Q: What chemical problem does this site on the transcription elongation factor GreB pose?

A: It is a mostly helical surface crowded with arginine and lysine, with a few acidic and nonpolar side chains among them. A binder has to accommodate both the charged tips and the long hydrocarbon stems of those basic residues. All structures and outcomes here are computed, not measured.

Q: The target, from Pseudomonadota, has this sequence: MADRDDDDDDDIPLPAGGKFYMTPKGHKTLVDELNHLWKERRPEVVRVVEWAASLGDRSENADYIEGKRELRRLDKRIRFLRKRLDNALVVDPSAQSDRSRVYFGATVTYVNSRDEERTVTIVGVDEADLNDGKINWLSPVARALLKAEVGDEVEVRTPGAVDVLEVLKISYPNA

The starting design, a 76-residue minibinder, is: MRKIRMSREEKRRLFREMLRYLREHGIEGPYDLSDEEDAEVFREAFGIDDPEELDDYVHFFLVKLMPEFDEWEEFR

The predicted pose of the binder on its target:
Amino acid sequence: MADRDDDDDDDIPLPAGGKFYMTPKGHKTLVDELNHLWKERRPEVVRVVEWAASLGDRSENADYIEGKRELRRLDKRIRFLRKRLDNALVVDPSAQSDRSRVYFGATVTYVNSRDEERTVTIVGVDEADLNDGKINWLSPVARALLKAEVGDEVEVRTPGAVDVLEVLKISYPNA
Amino acid sequence: MRKIRMSREEKRRLFREMLRYLREHGIEGPYDLSDEEDAEVFREAFGIDDPEELDDYVHFFLVKLMPEFDEWEEFR
């Protein structure tokens, strides 16, 4: 098993023993998916596999073969979710006491080297959504912004360029 | 092949022993026979050389033992 890849499970490599920061909403979303897969989807597939198995000659039964493949896909996702949740560290941005610095859950407005203003919210890796301005906390931009204060300039290295961001505003949701 | 009925306690013991053996050999899932190295570990764990009998035991593990004994608490 040493060289088996997990297919497109959206894992971002982390140092061994690392925790996965997530907002309370992000955590609930993963819990809801895991419960749905374990309590509803997997039993549905098991019923198909059991029915197909009762028909004999499993090696030539398309429903048995396809059912086992689906079960494998489900169990891969379930295993991923269980591991992610076991290593989760839920951080509520509204509880942030030091609102003058960029930490997990901050919404940051900055200007880049091309005088373009951007507003991003730093969230867990499973919560990123660029259309909604949500960037994962391990991204180069998020890492460059961490611990910055308004007025700070930070460097972000991208392929082929170094960008300089100036922090204009930092905010956190109210409790 | 059909097994003689097992008590719930016997099934739980079998599940725990199988799971421990698989994990000790680096198999954490998916649990199926599609990978030859995993299939060999399953053959050793169950002591079964017959491919059809092995498939019956792996099927039993996946569809009966795991749903009954793989404990995962619902998150709040």

If Y31E+D35L+D38L went into the binder, would the complex be more or less stable?

A: Far more stable, by prediction, so all three are carried forward. Binder Y31 and D35 have no consistent contact. In a shifted pose, loop residue E31 forms a salt bridge with target R79, hydrogen-bonds through its backbone to R72 and lies against D75 and K76. L35, in the binder's second helix, rests on target K68 and R72, while L38 only grazes R72. An acid for the charged tips and a leucine for the stems make chemical sense, but no single replacement can take the credit.

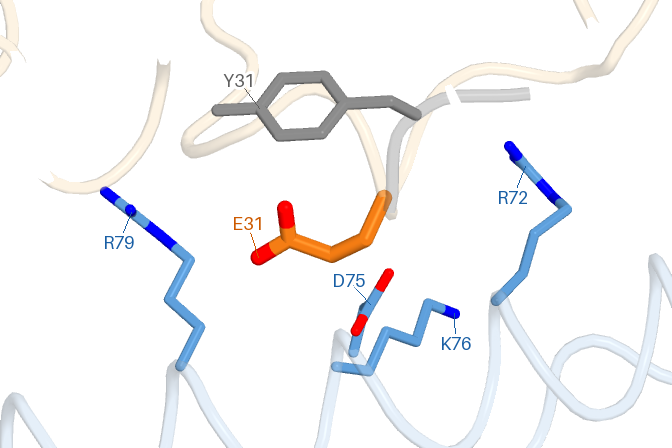
Y31E with target R72, D75, K76 and R79, showing the old side chain in gray, the new in orange and target residues in blue. The close-ups each come from a single predicted structure, whose polar contacts are dashed; the description keeps to bonds found in a majority of the models.

Q: Does L33A weaken the interaction, compared with that best design so far?

A: No, the predicted interaction is essentially unaffected, and L33 stays. This binder loop residue hydrogen-bonds to target R72 through its backbone, as does alanine, so leucine's bulk seems dispensable. A salt bridge from binder E28 to target K83 goes at little apparent cost.

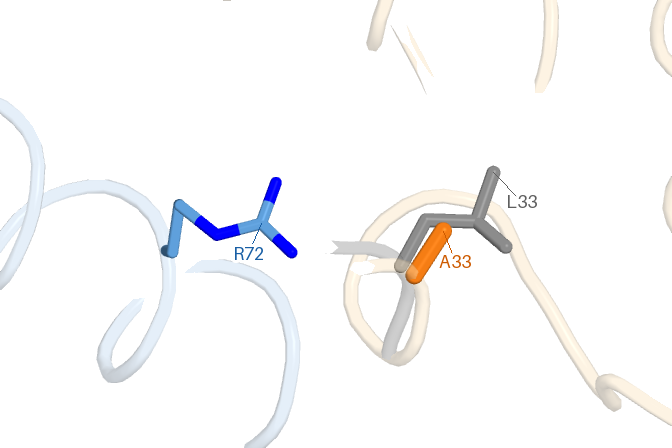
L33A with target R72.

Q: What does H59R do to the interaction?

A: It is predicted to loosen it greatly. H59, in the binder's third helix, lies against target V49 and E50 and hydrogen-bonds to Y64. With arginine, no reliable pose emerges. A longer, positive side chain may fit poorly so near target R58 and K68.

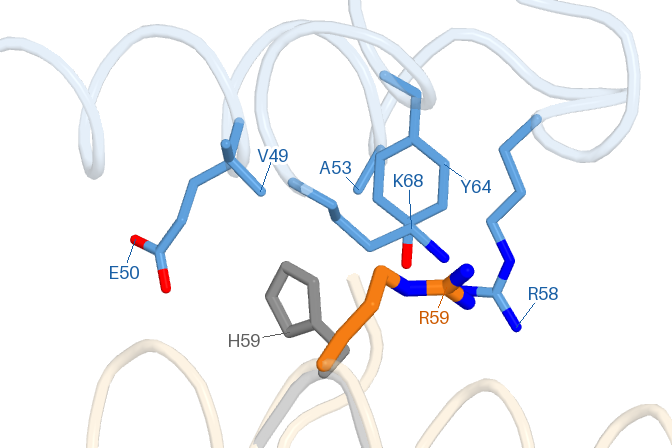
H59R laid onto the earlier pose, with target V49, E50, R58, Y64 and K68.

Q: With D56L, would the complex be more or less stable?

A: Far less stable, as modelled. D56, also in the binder's third helix, forms a salt bridge with R58 in a target loop. Leucine cannot pair with that charge, which may be why the variant has no convincing placement.

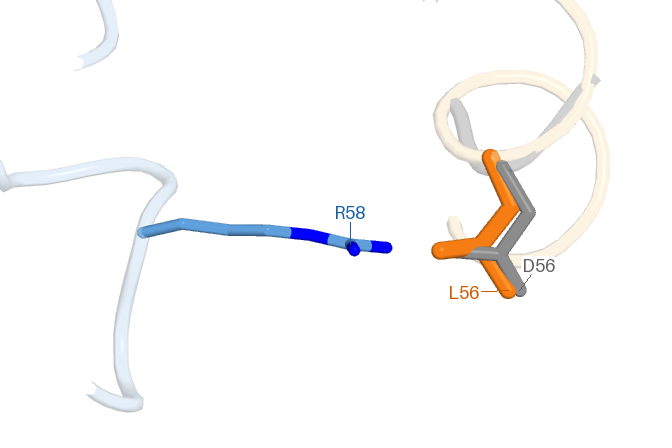
D56L laid onto the earlier pose, with target R58.

Q: Does D56W weaken the interaction?

A: Yes, the predicted weakening is severe, again without a dependable pose. Tryptophan can stack on arginine, but here it seems no substitute for the salt bridge to target R58. Two different uncharged side chains faring alike suggests that the acid matters.

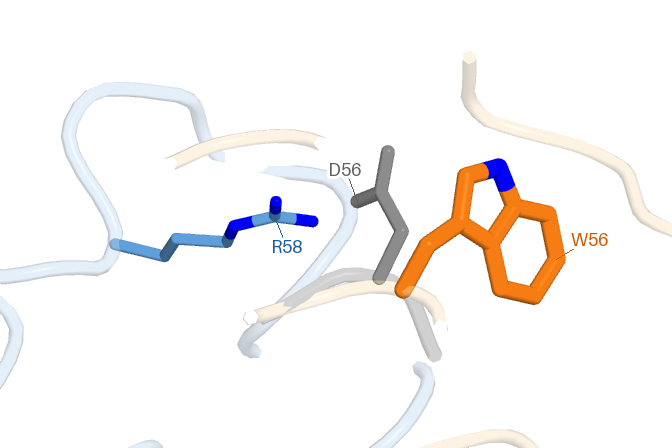
D56W laid onto the earlier pose, with target R58.

Q: What does L33K do?

A: It loosens the computed interaction sharply. Binder L33 has its backbone bond to target R72, whereas the lysine variant cannot be placed with confidence. Since alanine is tolerated, the likely trouble is a positive charge beside that arginine.

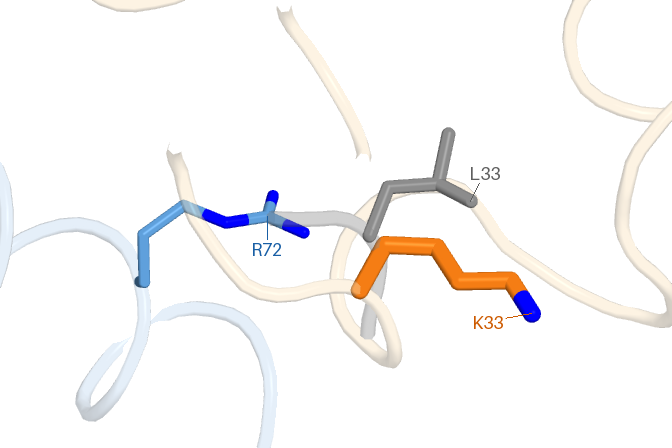
L33K with target R72.

Q: Would V63A+M66L make the complex more or less stable?

A: Much less stable, the prediction says. In the binder's third helix, V63 sits on target V46 and E50, while M66 just brushes R42 and D75. The variant has no trustworthy pose. Alanine may leave the nonpolar contact underfilled, but branched leucine at 66 could also be responsible.

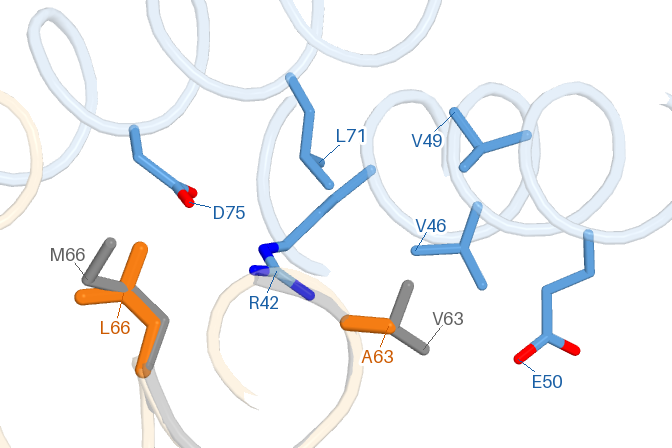
V63A+M66L laid onto the earlier pose, with target R42, V46, E50 and D75.

Q: Does D32E+F75V weaken the interaction?

A: No, it is predicted to tighten, and this becomes the best design so far. Binder loop residue D32 pairs with target K76, whereas the longer E32 pairs with R79. Binder position 75 makes no lasting contact as either residue. Binder E28 also gains a bridge to target R79, and L35 and L62 add packing on target R69 and L71 respectively, though binder E31 and H59 lose some packing. Glutamate's reach may help, but the two replacements are not separated.

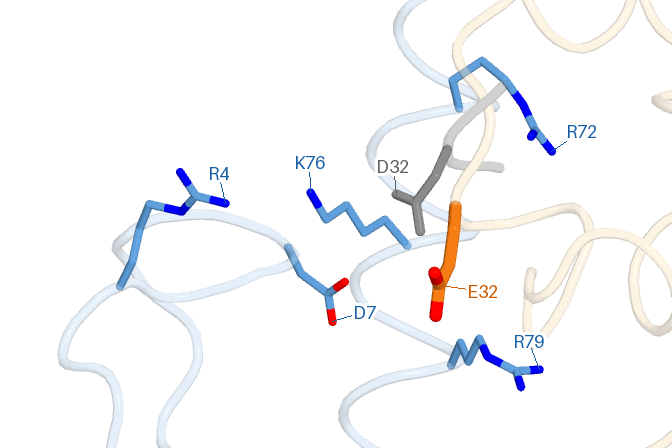
D32E with target R72, K76 and R79.

Q: What is the effect of L33D+L35E+P67M?

A: A much looser interaction is predicted. Binder L33 bonds to target R72, L35 covers K68, R69 and R72, and P67 rests on R42. None of these can be confirmed in the variant, whose pose is uncertain. Adding acids evidently need not help on a basic surface; lost leucine packing or the change from rigid proline could outweigh the attraction.

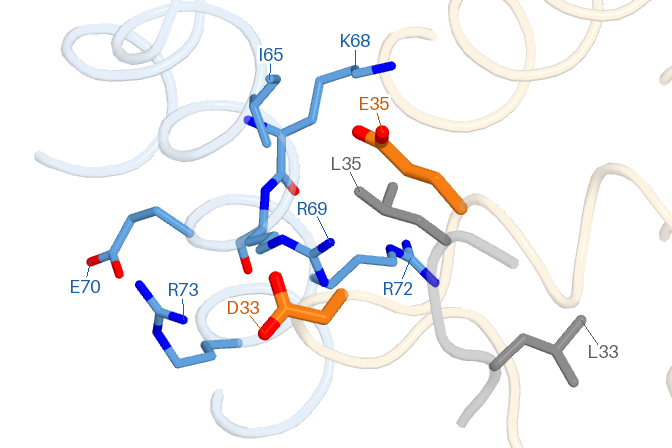
L33D+L35E laid onto the earlier pose, with target K68, R69 and R72.

Q: With P30N+E31D+L33D, is the complex more or less stable?

A: Less stable, as computed. Binder P30 and L33 both make backbone bonds to target R72, but N30 merely skims K76 and D33 skims R69. The shorter D31 loses glutamate's hold on target D75 and R79. New contacts, including a bridge from binder E37 to target K76, apparently fail to compensate for the disturbed loop.

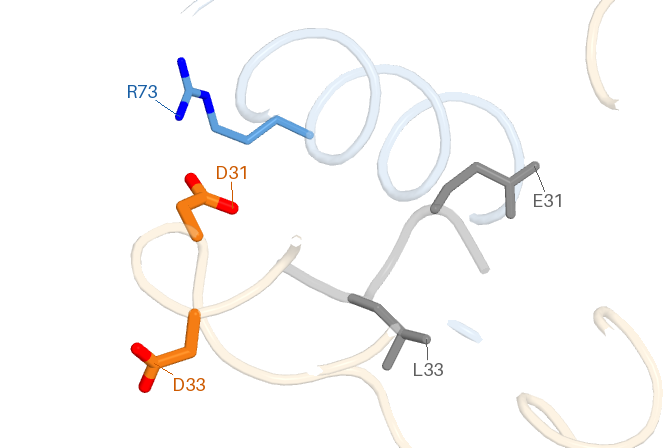
E31D+L33D with target R73, the old binder laid onto the new pose.

Q: Does D70P weaken the interaction?

A: No, the modelled interaction tightens, making this the best design so far. Binder loop residue D70 has a salt bridge to target R82. Proline instead lies against target W38 and bonds to R82 through its backbone. Binder W72 and E73 gain contacts with target R79, while binder E28 loses its bridge there. Proline's nonpolar ring suits a tryptophan face, and its rigidity may steady the loop.

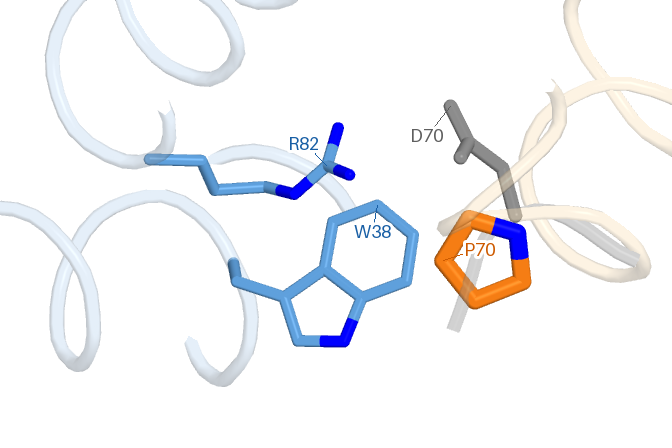
D70P with target W38 and R82.

Q: What does L33P+L62E+V63I do?

A: It greatly loosens the predicted interaction, leaving no credible pose. Binder L62, in the third helix, nestles against target K68, L71 and R72 and makes a backbone bond to R42. Glutamate would put a charge against target L71. Proline could also distort the binder loop at target R72, and isoleucine could crowd target V46, so the cause stays open.

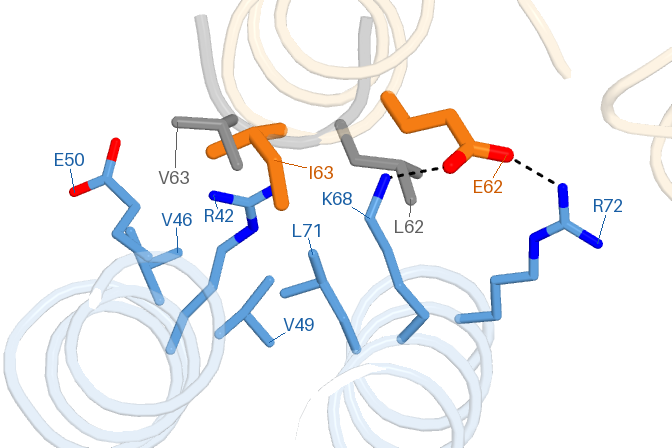
L62E+V63I with target R42, V46, E50, K68, L71 and R72.

Q: Would L35W leave the complex more or less stable?

A: Less stable, by prediction. Binder L35 covers target K68, R69 and R72, while tryptophan keeps only K68 and R72. Despite gains by binder E28 and H59, binder M1, E52 and D55 all lose contact with target R58. The large ring may nudge the binder away from that loop.

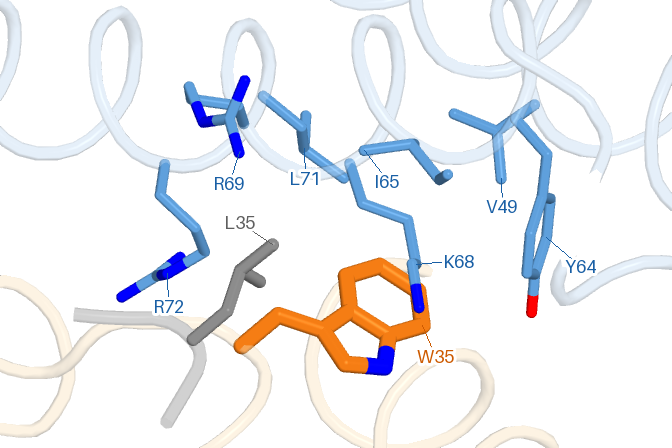
L35W with target K68, R69 and R72.

Q: Does M1S+V63Y weaken the interaction?

A: Yes, greatly, according to the prediction. Binder M1 lies across target A53, R58 and Y64, and V63 against V46 and E50; the variant finds no well-defined pose. Serine offers little packing surface and tyrosine may be too large for valine's place, so either could contribute.

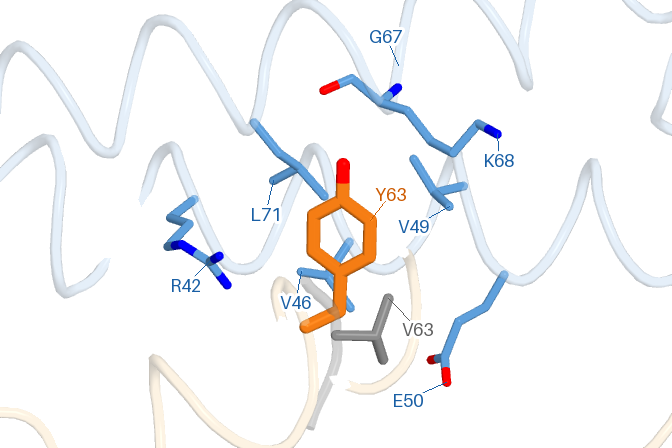
V63Y laid onto the earlier pose, with target V46, V49 and E50.

Q: What happens to the interaction with L62F+E71D?

A: It is predicted to loosen a great deal. Binder F62 keeps leucine's contacts with target R42, K68, L71 and R72. Binder loop residue D71 even forms a salt bridge with target R82, which E71 hardly reaches. Only a backbone bond from binder E52 to target R58 is lost, so the contacts do not explain a drop this large.

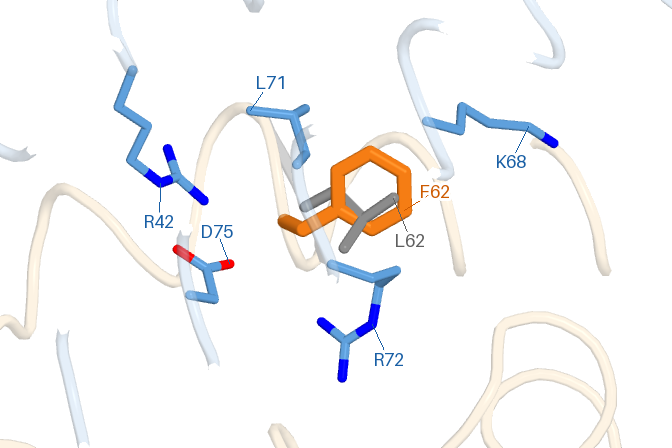
L62F with target R42, K68, L71 and R72.

Q: If E31K+W72Q went in, would the complex be more or less stable?

A: Far less stable, as modelled. Binder E31 forms a salt bridge with target R79, and binder W72 leans on the same arginine. The variant cannot be positioned reliably. Reversing one partner's charge while removing the other's aromatic ring plausibly undoes that grip, though their shares are unknown.

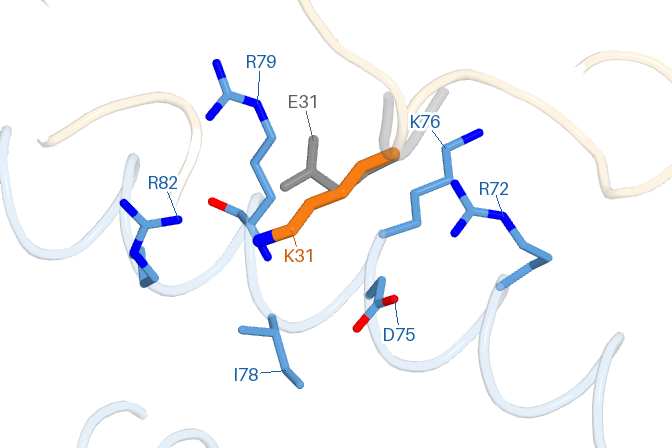
E31K laid onto the earlier pose, with target R72, D75, K76 and R79.

Q: Does E73Q weaken the interaction?

A: No, predicted binding is about the same, and E73 stays. This binder loop residue bridges to target R79, whereas glutamine lies against target W38 and I78 and hydrogen-bonds to R82. Binder W72 moves from target R79 to W38 and D75. The new contacts seem to offset the lost ones.

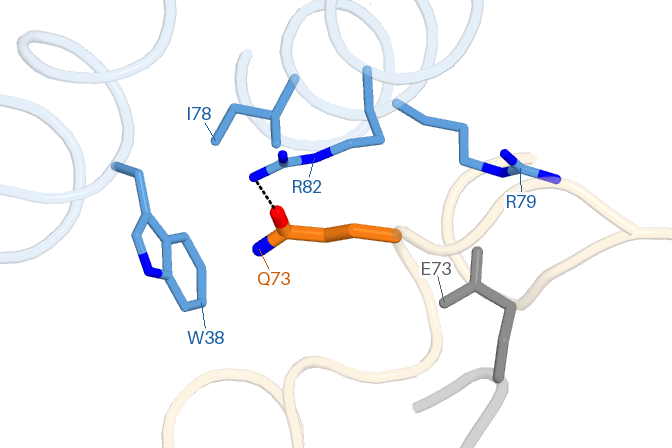
E73Q with target W38, I78, R79 and R82, the old binder laid onto the new pose.

Q: And what does E73I do?

A: Nothing notable; the computed interaction holds, and the replacement is not kept. Isoleucine trades the salt bridge for packing on target W38, I78 and R82 and a backbone bond to R79. This spot apparently accepts either charge pairing or nonpolar contact.

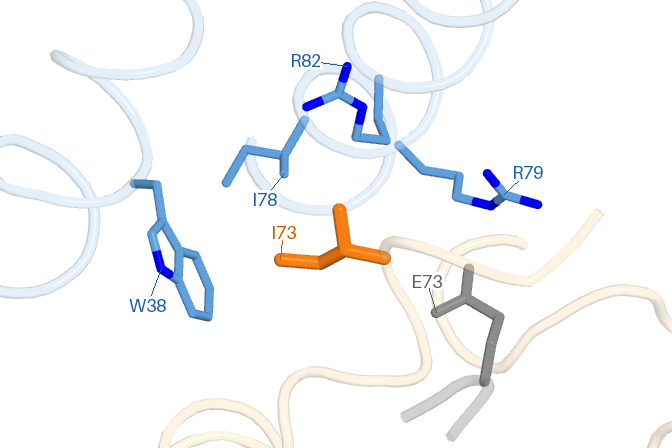
E73I with target W38, I78, R79 and R82, the old binder laid onto the new pose.

Q: Which design is best overall?

A: The one carrying Y31E+D32E+D35L+D38L+D70P+F75V. It has a confidently modelled interface and is predicted to bind far better than the start.

Its sequence is: MRKIRMSREEKRRLFREMLRYLREHGIEGPEELSLEELAEVFREAFGIDDPEELDDYVHFFLVKLMPEFPEWEEVR

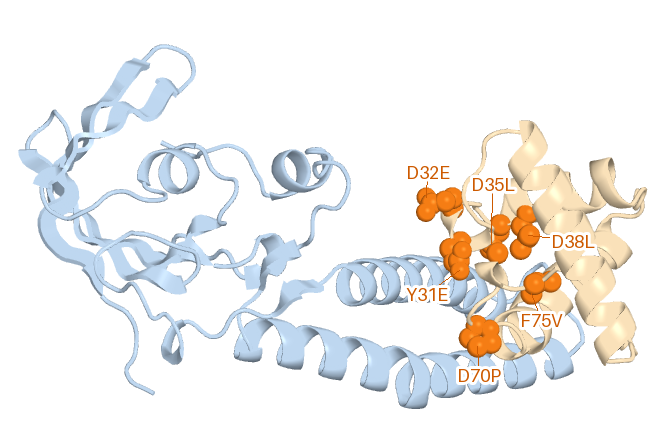
The whole final complex, with the target pale blue, the binder pale orange and side chains that differ from the start as orange spheres.

Q: What does this target want from a binder?

A: The predictions favor well-placed acids combined with compact nonpolar side chains. Binder D55 and D56 pair with target R58, and E31 with target R79. The clearest case is D56, where neither leucine nor tryptophan will serve. Binder H59 meets target E50 and Y64, and the loop backbone at binder 30 and 33 holds target R72.

For packing, they favor leucine at binder 35 on the stems of target K68, R69 and R72, and proline at binder 70 against target W38. Binder M1, L62 and V63 also supply packing, although their replacements come only in combinations. Binder 73 tolerates acidic, neutral polar and nonpolar side chains, and 33 tolerates alanine.

The predictions argue against lysine at binder 33, arginine at 59 and tryptophan at 35. Less directly, they discourage reversing the charge at 31, resizing 62 or 63, and trading packing leucines for acids simply because the target is basic.